# Tracing a minibinder's interface with a DUF3168 protein

The starting design was a helical minibinder of 71 residues, set against a DUF3168 domain-containing protein from Sphingomonadales.

Target sequence: MEEALVARLRASAAIVAVAGVYNGRPAIDVGERRSDKPESFPACFIDINFPGRMYDQDGPQGLHIPRIRFECFGRSWLQAKQLARAITELVETPDEVGGIRFHRGAQLVFERNMTPEDLGGGIKVFRNLRDMTIPYTPT

Starting design: GNYYYYYYELLYYYMYGYNEENLRKLRRIKRKLYRILASSDLSDDEFARVISLYPMAQFIIEYVEEELRRQ

The two are predicted to dock like this:
Amino acid sequence: MEEALVARLRASAAIVAVAGVYNGRPAIDVGERRSDKPESFPACFIDINFPGRMYDQDGPQGLHIPRIRFECFGRSWLQAKQLARAITELVETPDEVGGIRFHRGAQLVFERNMTPEDLGGGIKVFRNLRDMTIPYTPT
Amino acid sequence: GNYYYYYYELLYYYMYGYNEENLRKLRRIKRKLYRILASSDLSDDEFARVISLYPMAQFIIEYVEEELRRQ
Repeated sequence: MEEALVARLRASAAIVAVAGVYNGRPAIDVGERRSDKPESFPACFIDINFPGRMYDQDGPQGLHIPRIRFECFGRSWLQAKQLARAITELVETPDEVGGIRFHRGAQLVFERNMTPEDLGGGIKVFRNLRDMTIPYTPT
Repeated sequence: GNYYYYYYELLYYYMYGYNEENLRKLRRIKRKLYRILASSDLSDDEFARVISLYPMAQFIIEYVEEELRRQ
């Protein structure tokens, strides 16, 4: 599922227009890697294994309802939030990508501005967290 | 379908009942919601309405679990 989600986000013109660039591609990743270079902002970090998730094991129908965390990083609050909003709007739309059917009704269930990361020299990275429930079924 | 019943029942347990019995009832509601969502009988609009109750149920379950742990 995470590969399909990343592919969906990176292929979106609305997200590509807003997202920074890392290694020649939109700065949207699963895992922990990020760059501090100015051109990589805004960036998004996806966490599928976030503790306190609202998901169940597969039923006979294969429906999954995970809670997925998107952490958006920017050189300003506006920059971080602009990417976060673009991601939220995309994910709320149903789609079928990479053998995954993303159902209607994905929902923003948590949002918080985190303490900015201090890079030193008066440079701060602003962090916006959004958790979404994203119902999907493998096809 | 009459999914408003689930909304009001969830709200009742959130407002009035922080005990192990109500926690079991909340978990049962979440399982019922999953079975409804996993069926192939819902229209896209019905799915969208019912799915909104699932994060609500989970939030209330976690809230009640935390409150009971503090007792």

No binding was measured; all structures and effects described here came from a predictive model.

The binder met the target through its second and third helices. From helix 2, Y34 hydrogen-bonded to the backbone of target G59 and L63, and A38 lay against Q61 and L63. Along helix 3, F47, I51, Y54 and P55 covered a patch that included target H103, P135, I65 and V109. Binder D45 formed a salt bridge with target R104, and binder Q58 touched target M54.

## 1. K30Q

Binder K30, in helix 2, had no stable contact with the target. Replacing it with glutamine left predicted binding about the same. Q30 found no partner either, and the loss of binder Q58's contact with target M54 had little apparent cost. The starting design was retained.

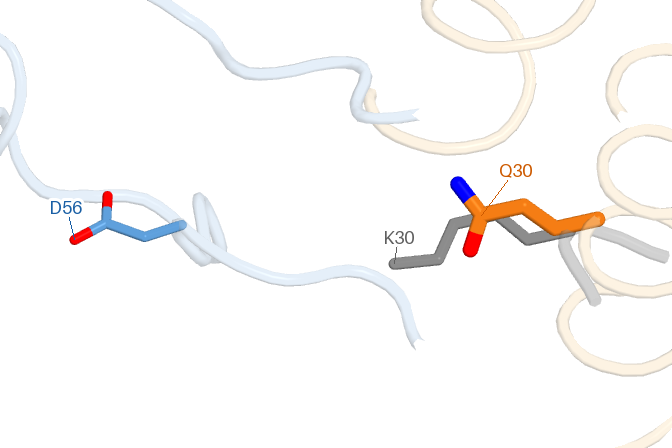
K30Q near target D56, with the old side chain in gray, the new one in orange and target residues in blue. Here and below, any dashes link polar atoms that lie close in one sampled model; the text counts only contacts that most of the models share.

## 2. L37Y

L37, also in helix 2, only grazed target L63 and I65. The tyrosine variant was a far poorer predicted binder and was discarded. The model could not place it reliably, perhaps because the larger ring had too little room between helix and target.

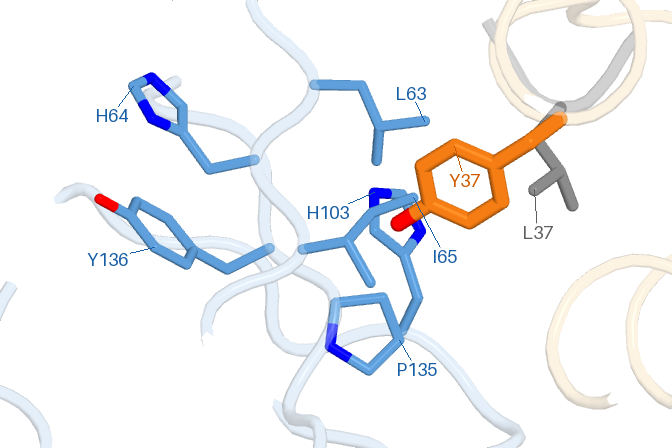
L37Y overlaid on the earlier pose, with target L63, I65 and H103.

## 3. A48L

In helix 3, A48 rested against target R104. Leucine here was computed to be unfavorable and was not kept. No dependable pose emerged; a longer side chain may have crowded the arginine that paired with binder D45.

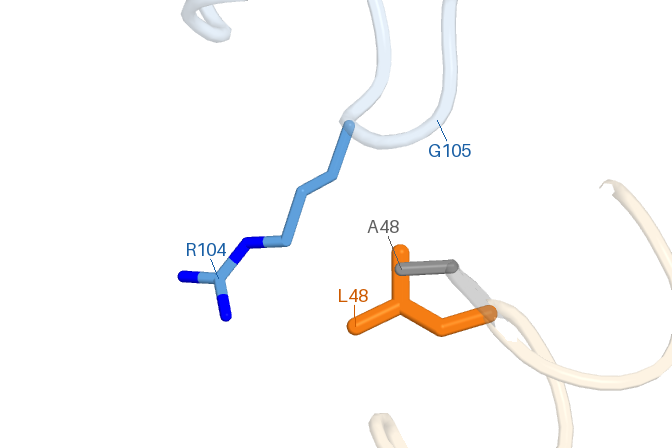
A48L beside target R104 and G105.

## 4. R49E

The next mutation reversed the charge of binder R49, which made no lasting target contact. Expected affinity was essentially unchanged, and arginine stayed. E49 also remained out of contact, which probably explained the tolerance, although binder Y34 gained packing with target D58.

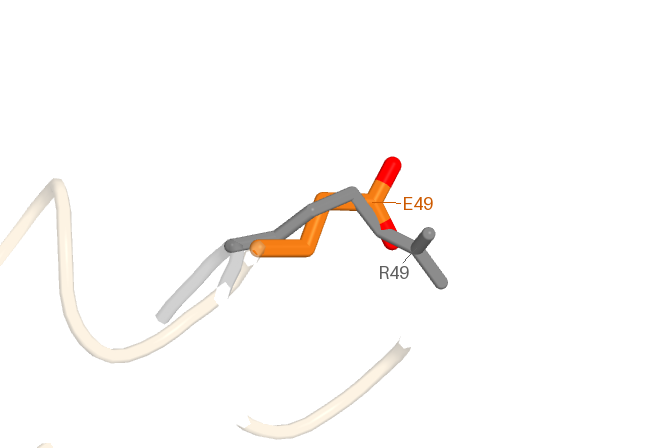
R49E, with no target residue close enough to draw.

## 5. E62Y

E62, farther along helix 3, brushed target R53 and M54. With tyrosine in its place, the binder was less likely to bind, by the model, and the mutation was dropped. Its placement was uncertain. Lost attraction to target R53 or added bulk could have contributed, but such faint contacts did not settle the cause.

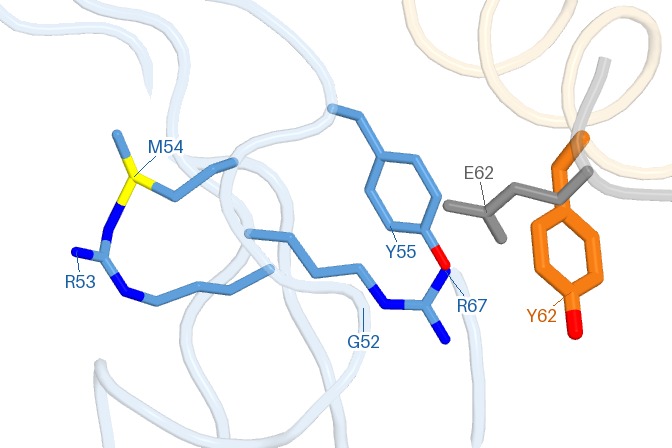
E62Y near target R53, M54, Y55 and R67.

## 6. I51Q

Binder I51 sat centrally in the interface, against target I65, G105 and P135. Glutamine was predicted to destabilize the complex severely and was rejected. No convincing pose remained, plausibly because a polar amide was poorly suited to this largely nonpolar surface.

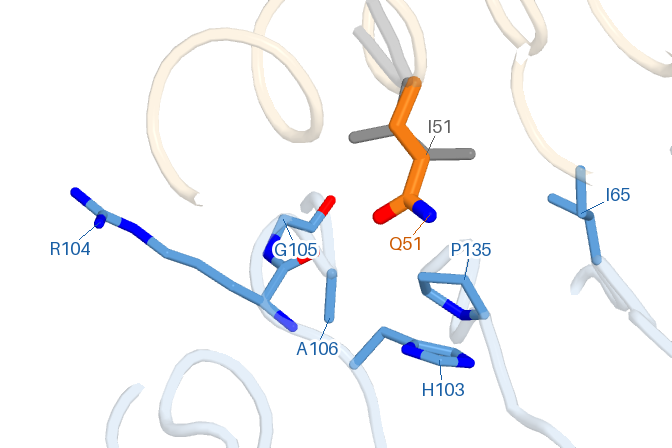
I51Q overlaid on the earlier pose, with target I65, G105 and P135.

## 7. A38N

Binder A38 offered only a methyl group to target Q61 and L63. Asparagine proved roughly neutral in the prediction, so alanine was retained.

N38 still packed on target L63 and hydrogen-bonded to its backbone and to D58. Binder Y34 gained a bond to the target D58 backbone and F47 reached target L63, while Q58 lost target M54. The new hydrogen bonds may only have repaid the cost of taking polar groups out of water.

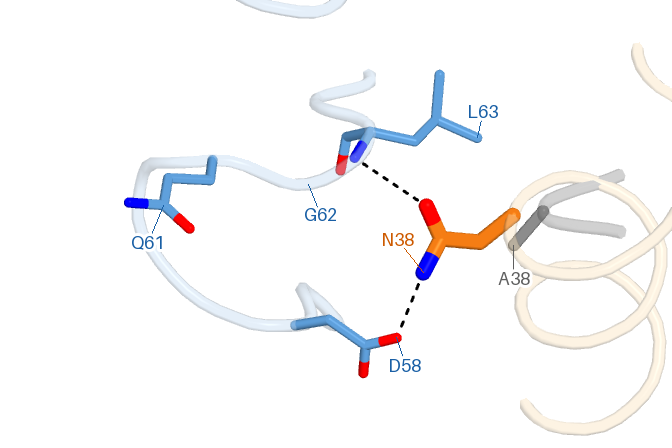
A38N with target D58, Q61 and L63.

## 8. A38F

The same alanine, beside target Q61 and L63, was then changed to phenylalanine. This was expected to reduce affinity sharply, and the starting design remained the best design so far. The variant had no trustworthy pose. Since alanine and asparagine both fitted, the ring was probably too large.

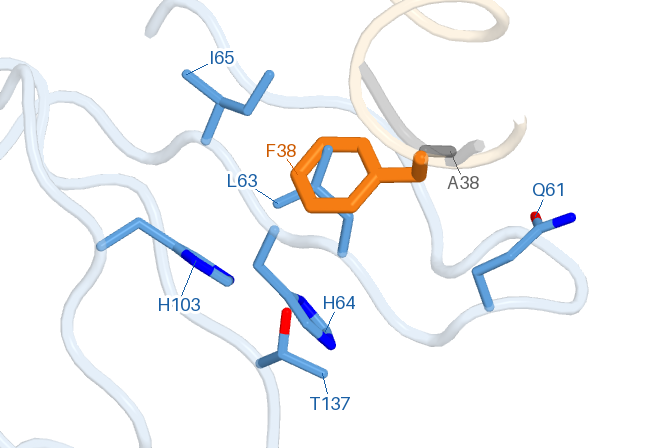
A38F overlaid on the earlier pose, with target Q61, L63 and I65.

## 9. F47L

Binder F47 lay against target H103 and P135. Substituting leucine was computed to be highly unfavorable, so phenylalanine stayed. The model lost confidence in the arrangement. Leucine was still hydrophobic, but presumably could not reproduce the broad contact of an aromatic ring with histidine and proline.

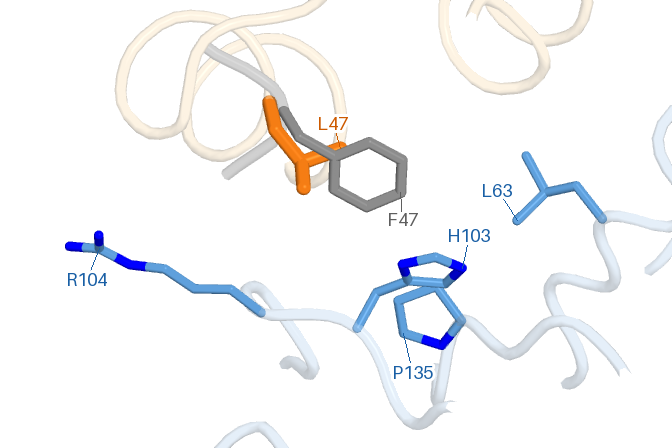
F47L overlaid on the earlier pose, with target H103, R104 and P135.

## 10. Y54W

Binder Y54, in helix 3, packed against target I65. Tryptophan was predicted to stabilize the complex, and this variant became the best design so far.

W54 kept I65 and also reached target Q57. Its larger ring system likely covered more surface, outweighing the contacts lost between binder P55 and target T133 and between binder Q58 and target M54.

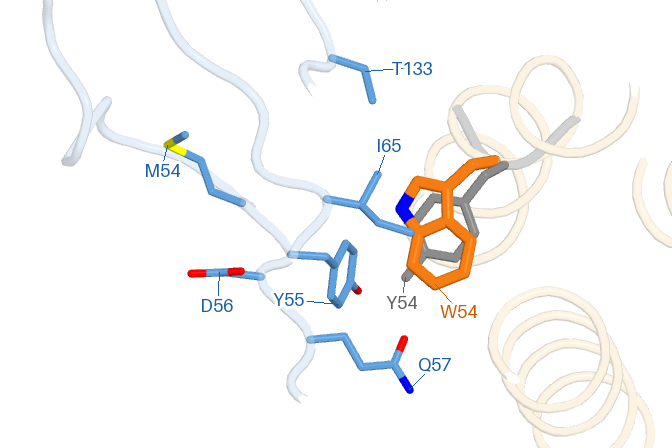
Y54W with target Y55, Q57 and I65.

## 11. W54I

The new tryptophan, spanning target Q57 and I65, was exchanged for isoleucine. The result was a much poorer predicted binder, and W54 was kept. With no reliable pose to inspect, the likeliest explanation was that a short, branched side chain lacked the reach and flat face of either aromatic residue.

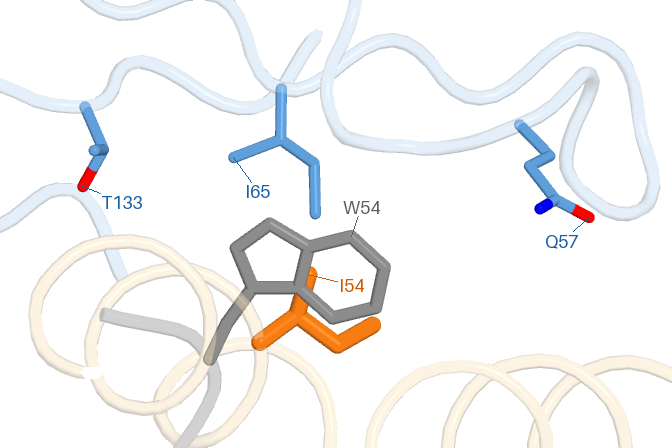
W54I with target Q57, I65 and T133.

## 12. R69A

R69, near the binder's C-terminus, had no persistent target contact. Shortening it to alanine made no appreciable difference to predicted binding and was not carried forward. A69 likewise stayed clear of the target, suggesting that this position contributed little to recognition.

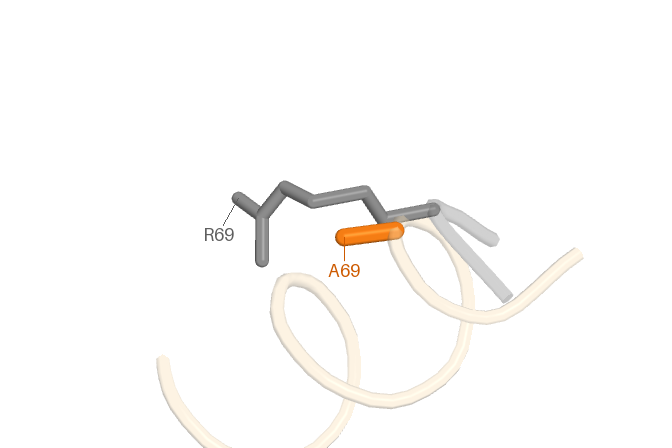
R69A, with no target residue within drawing range.

## 13. F47E

Binder F47, the partner of target H103 and P135, was next replaced with glutamate. By the model, this variant was far less likely to bind, and it was set aside. It could not be positioned with confidence. Burying a charge may have been costly, but leucine had also fared badly, pointing to loss of the ring as the shared cause.

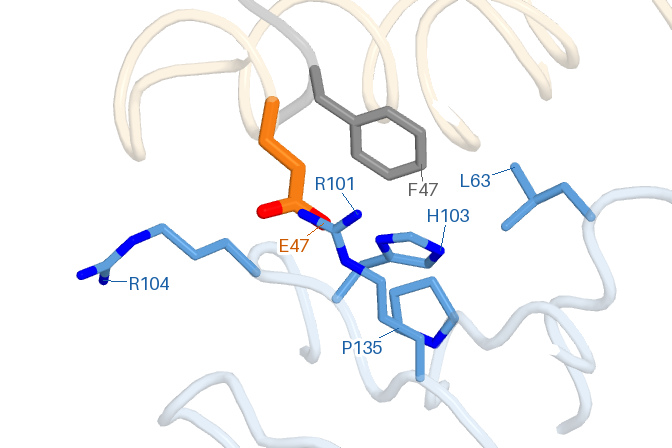
F47E with target R101, H103, R104 and P135.

## 14. W54T

Threonine was tried in place of binder W54, which contacted target Q57 and I65. It was predicted to destabilize the complex greatly, so tryptophan again remained. The pose was unresolved, as with isoleucine. Polar and nonpolar replacements had both cost heavily, suggesting a need for a large aromatic surface.

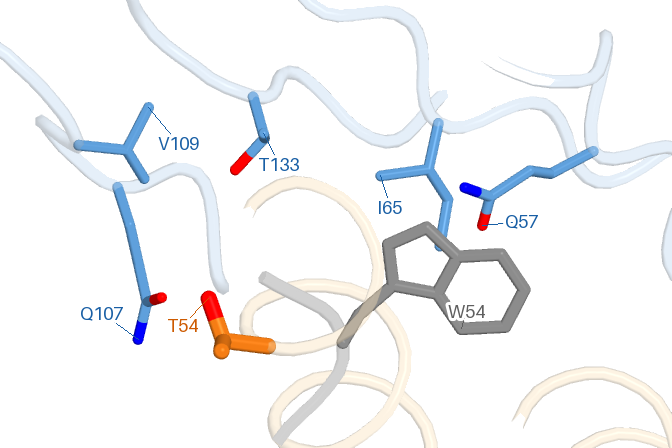
W54T with target Q57, I65, V109 and T133.

## 15. S40G

Binder S40 lay in the loop between helices 2 and 3, without a steady target partner. Glycine was computed to be about neutral, and serine was retained. G40 made no regular contact either, and the loop apparently tolerated the added flexibility.

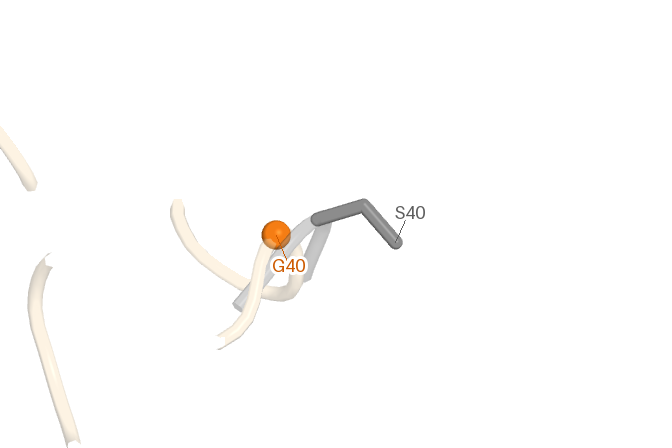
S40G, with no target residue near enough to show.

## 16. I51F

Binder I51, against target I65, G105 and P135, was changed to phenylalanine. The mutation was expected to enhance affinity and joined W54 in the best design so far.

F51 kept those partners and extended to target Q107 and T133. Binder D44 also gained packing with target P94 and R104, and a salt bridge to R104. Together with the glutamine result, this suggested that the site favored nonpolar bulk and had space that isoleucine left unfilled.

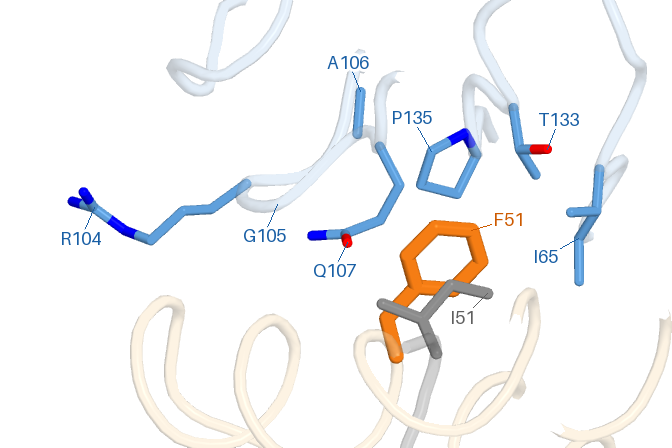
I51F with target I65, G105, Q107, T133 and P135.

## 17. F47I

Binder F47, now touching target L63 as well as H103 and P135, was replaced with isoleucine. The change was computed to be strongly unfavorable and was not adopted. Once more, no credible pose resulted. Leucine, glutamate and isoleucine all lacked a flat ring, which seemed to matter beyond hydrophobicity alone.

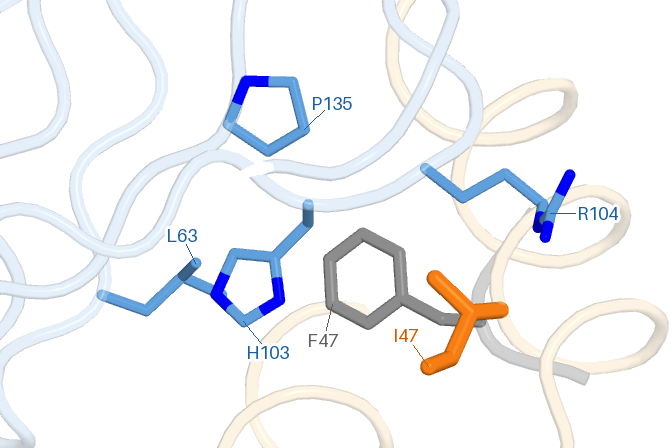
F47I overlaid on the earlier pose, with target L63, H103 and P135.

## 18. P55N

Binder P55, within helix 3, now packed against target Q107 and V109. The asparagine variant was a better predicted binder and was carried forward.

N55 gave up V109 but still packed on target Q107, and hydrogen-bonded to both Q107 and T133. Binder W54 gained target Y55, while binder D44 lost target P94. The amide probably suited these polar strand residues, which proline's side chain could not hydrogen-bond to. Restoring a backbone NH may also have steadied the helix.

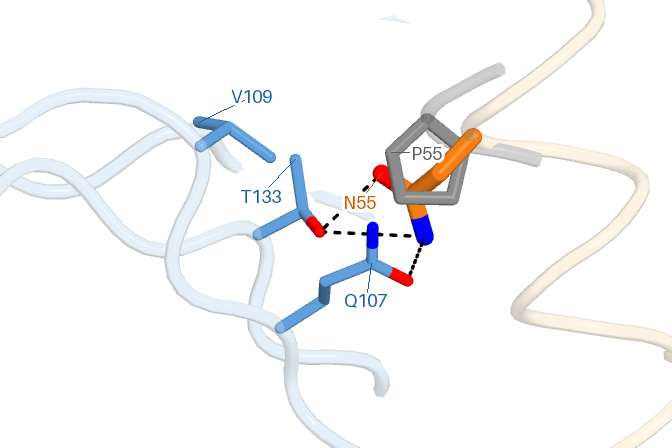
P55N with target Q107, V109 and T133.

## What the target favors

The best design overall combined Y54W, I51F and P55N. It was a far better predicted binder than the start, with a confidently modelled interface.

Final design: GNYYYYYYELLYYYMYGYNEENLRKLRRIKRKLYRILASSDLSDDEFARVFSLWNMAQFIIEYVEEELRRQ

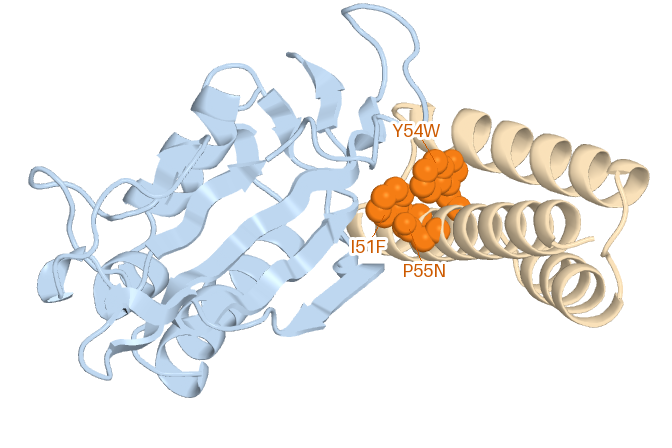
The final complex, with the target in pale blue, the binder in pale orange and side chains that differ from the start as orange spheres.

The predictions favored three aromatic residues along binder helix 3: F47 against target H103 and P135, F51 over target I65, G105, T133 and P135, and W54 against target Y55 and I65. Beside them, they favored an amide at binder position 55, hydrogen-bonding to target Q107 and T133.

Polar contacts bordered this core. Binder D44 and D45 paired with target R104, Y34 bonded to the backbone of target D58 and L63, and Q58 and E62 engaged target Y55. Of these, only E62 was varied, and it was preferred to tyrosine. Mutations at binder positions 30, 40, 49 and 69, which lacked target contacts, mattered little.

By the model, a binder should keep small residues at positions 38 and 48, near target L63 and R104, and avoid tyrosine at 37. Above all, it should avoid trading the rings at 47 and 54 for smaller side chains, or placing a polar residue such as glutamine at 51.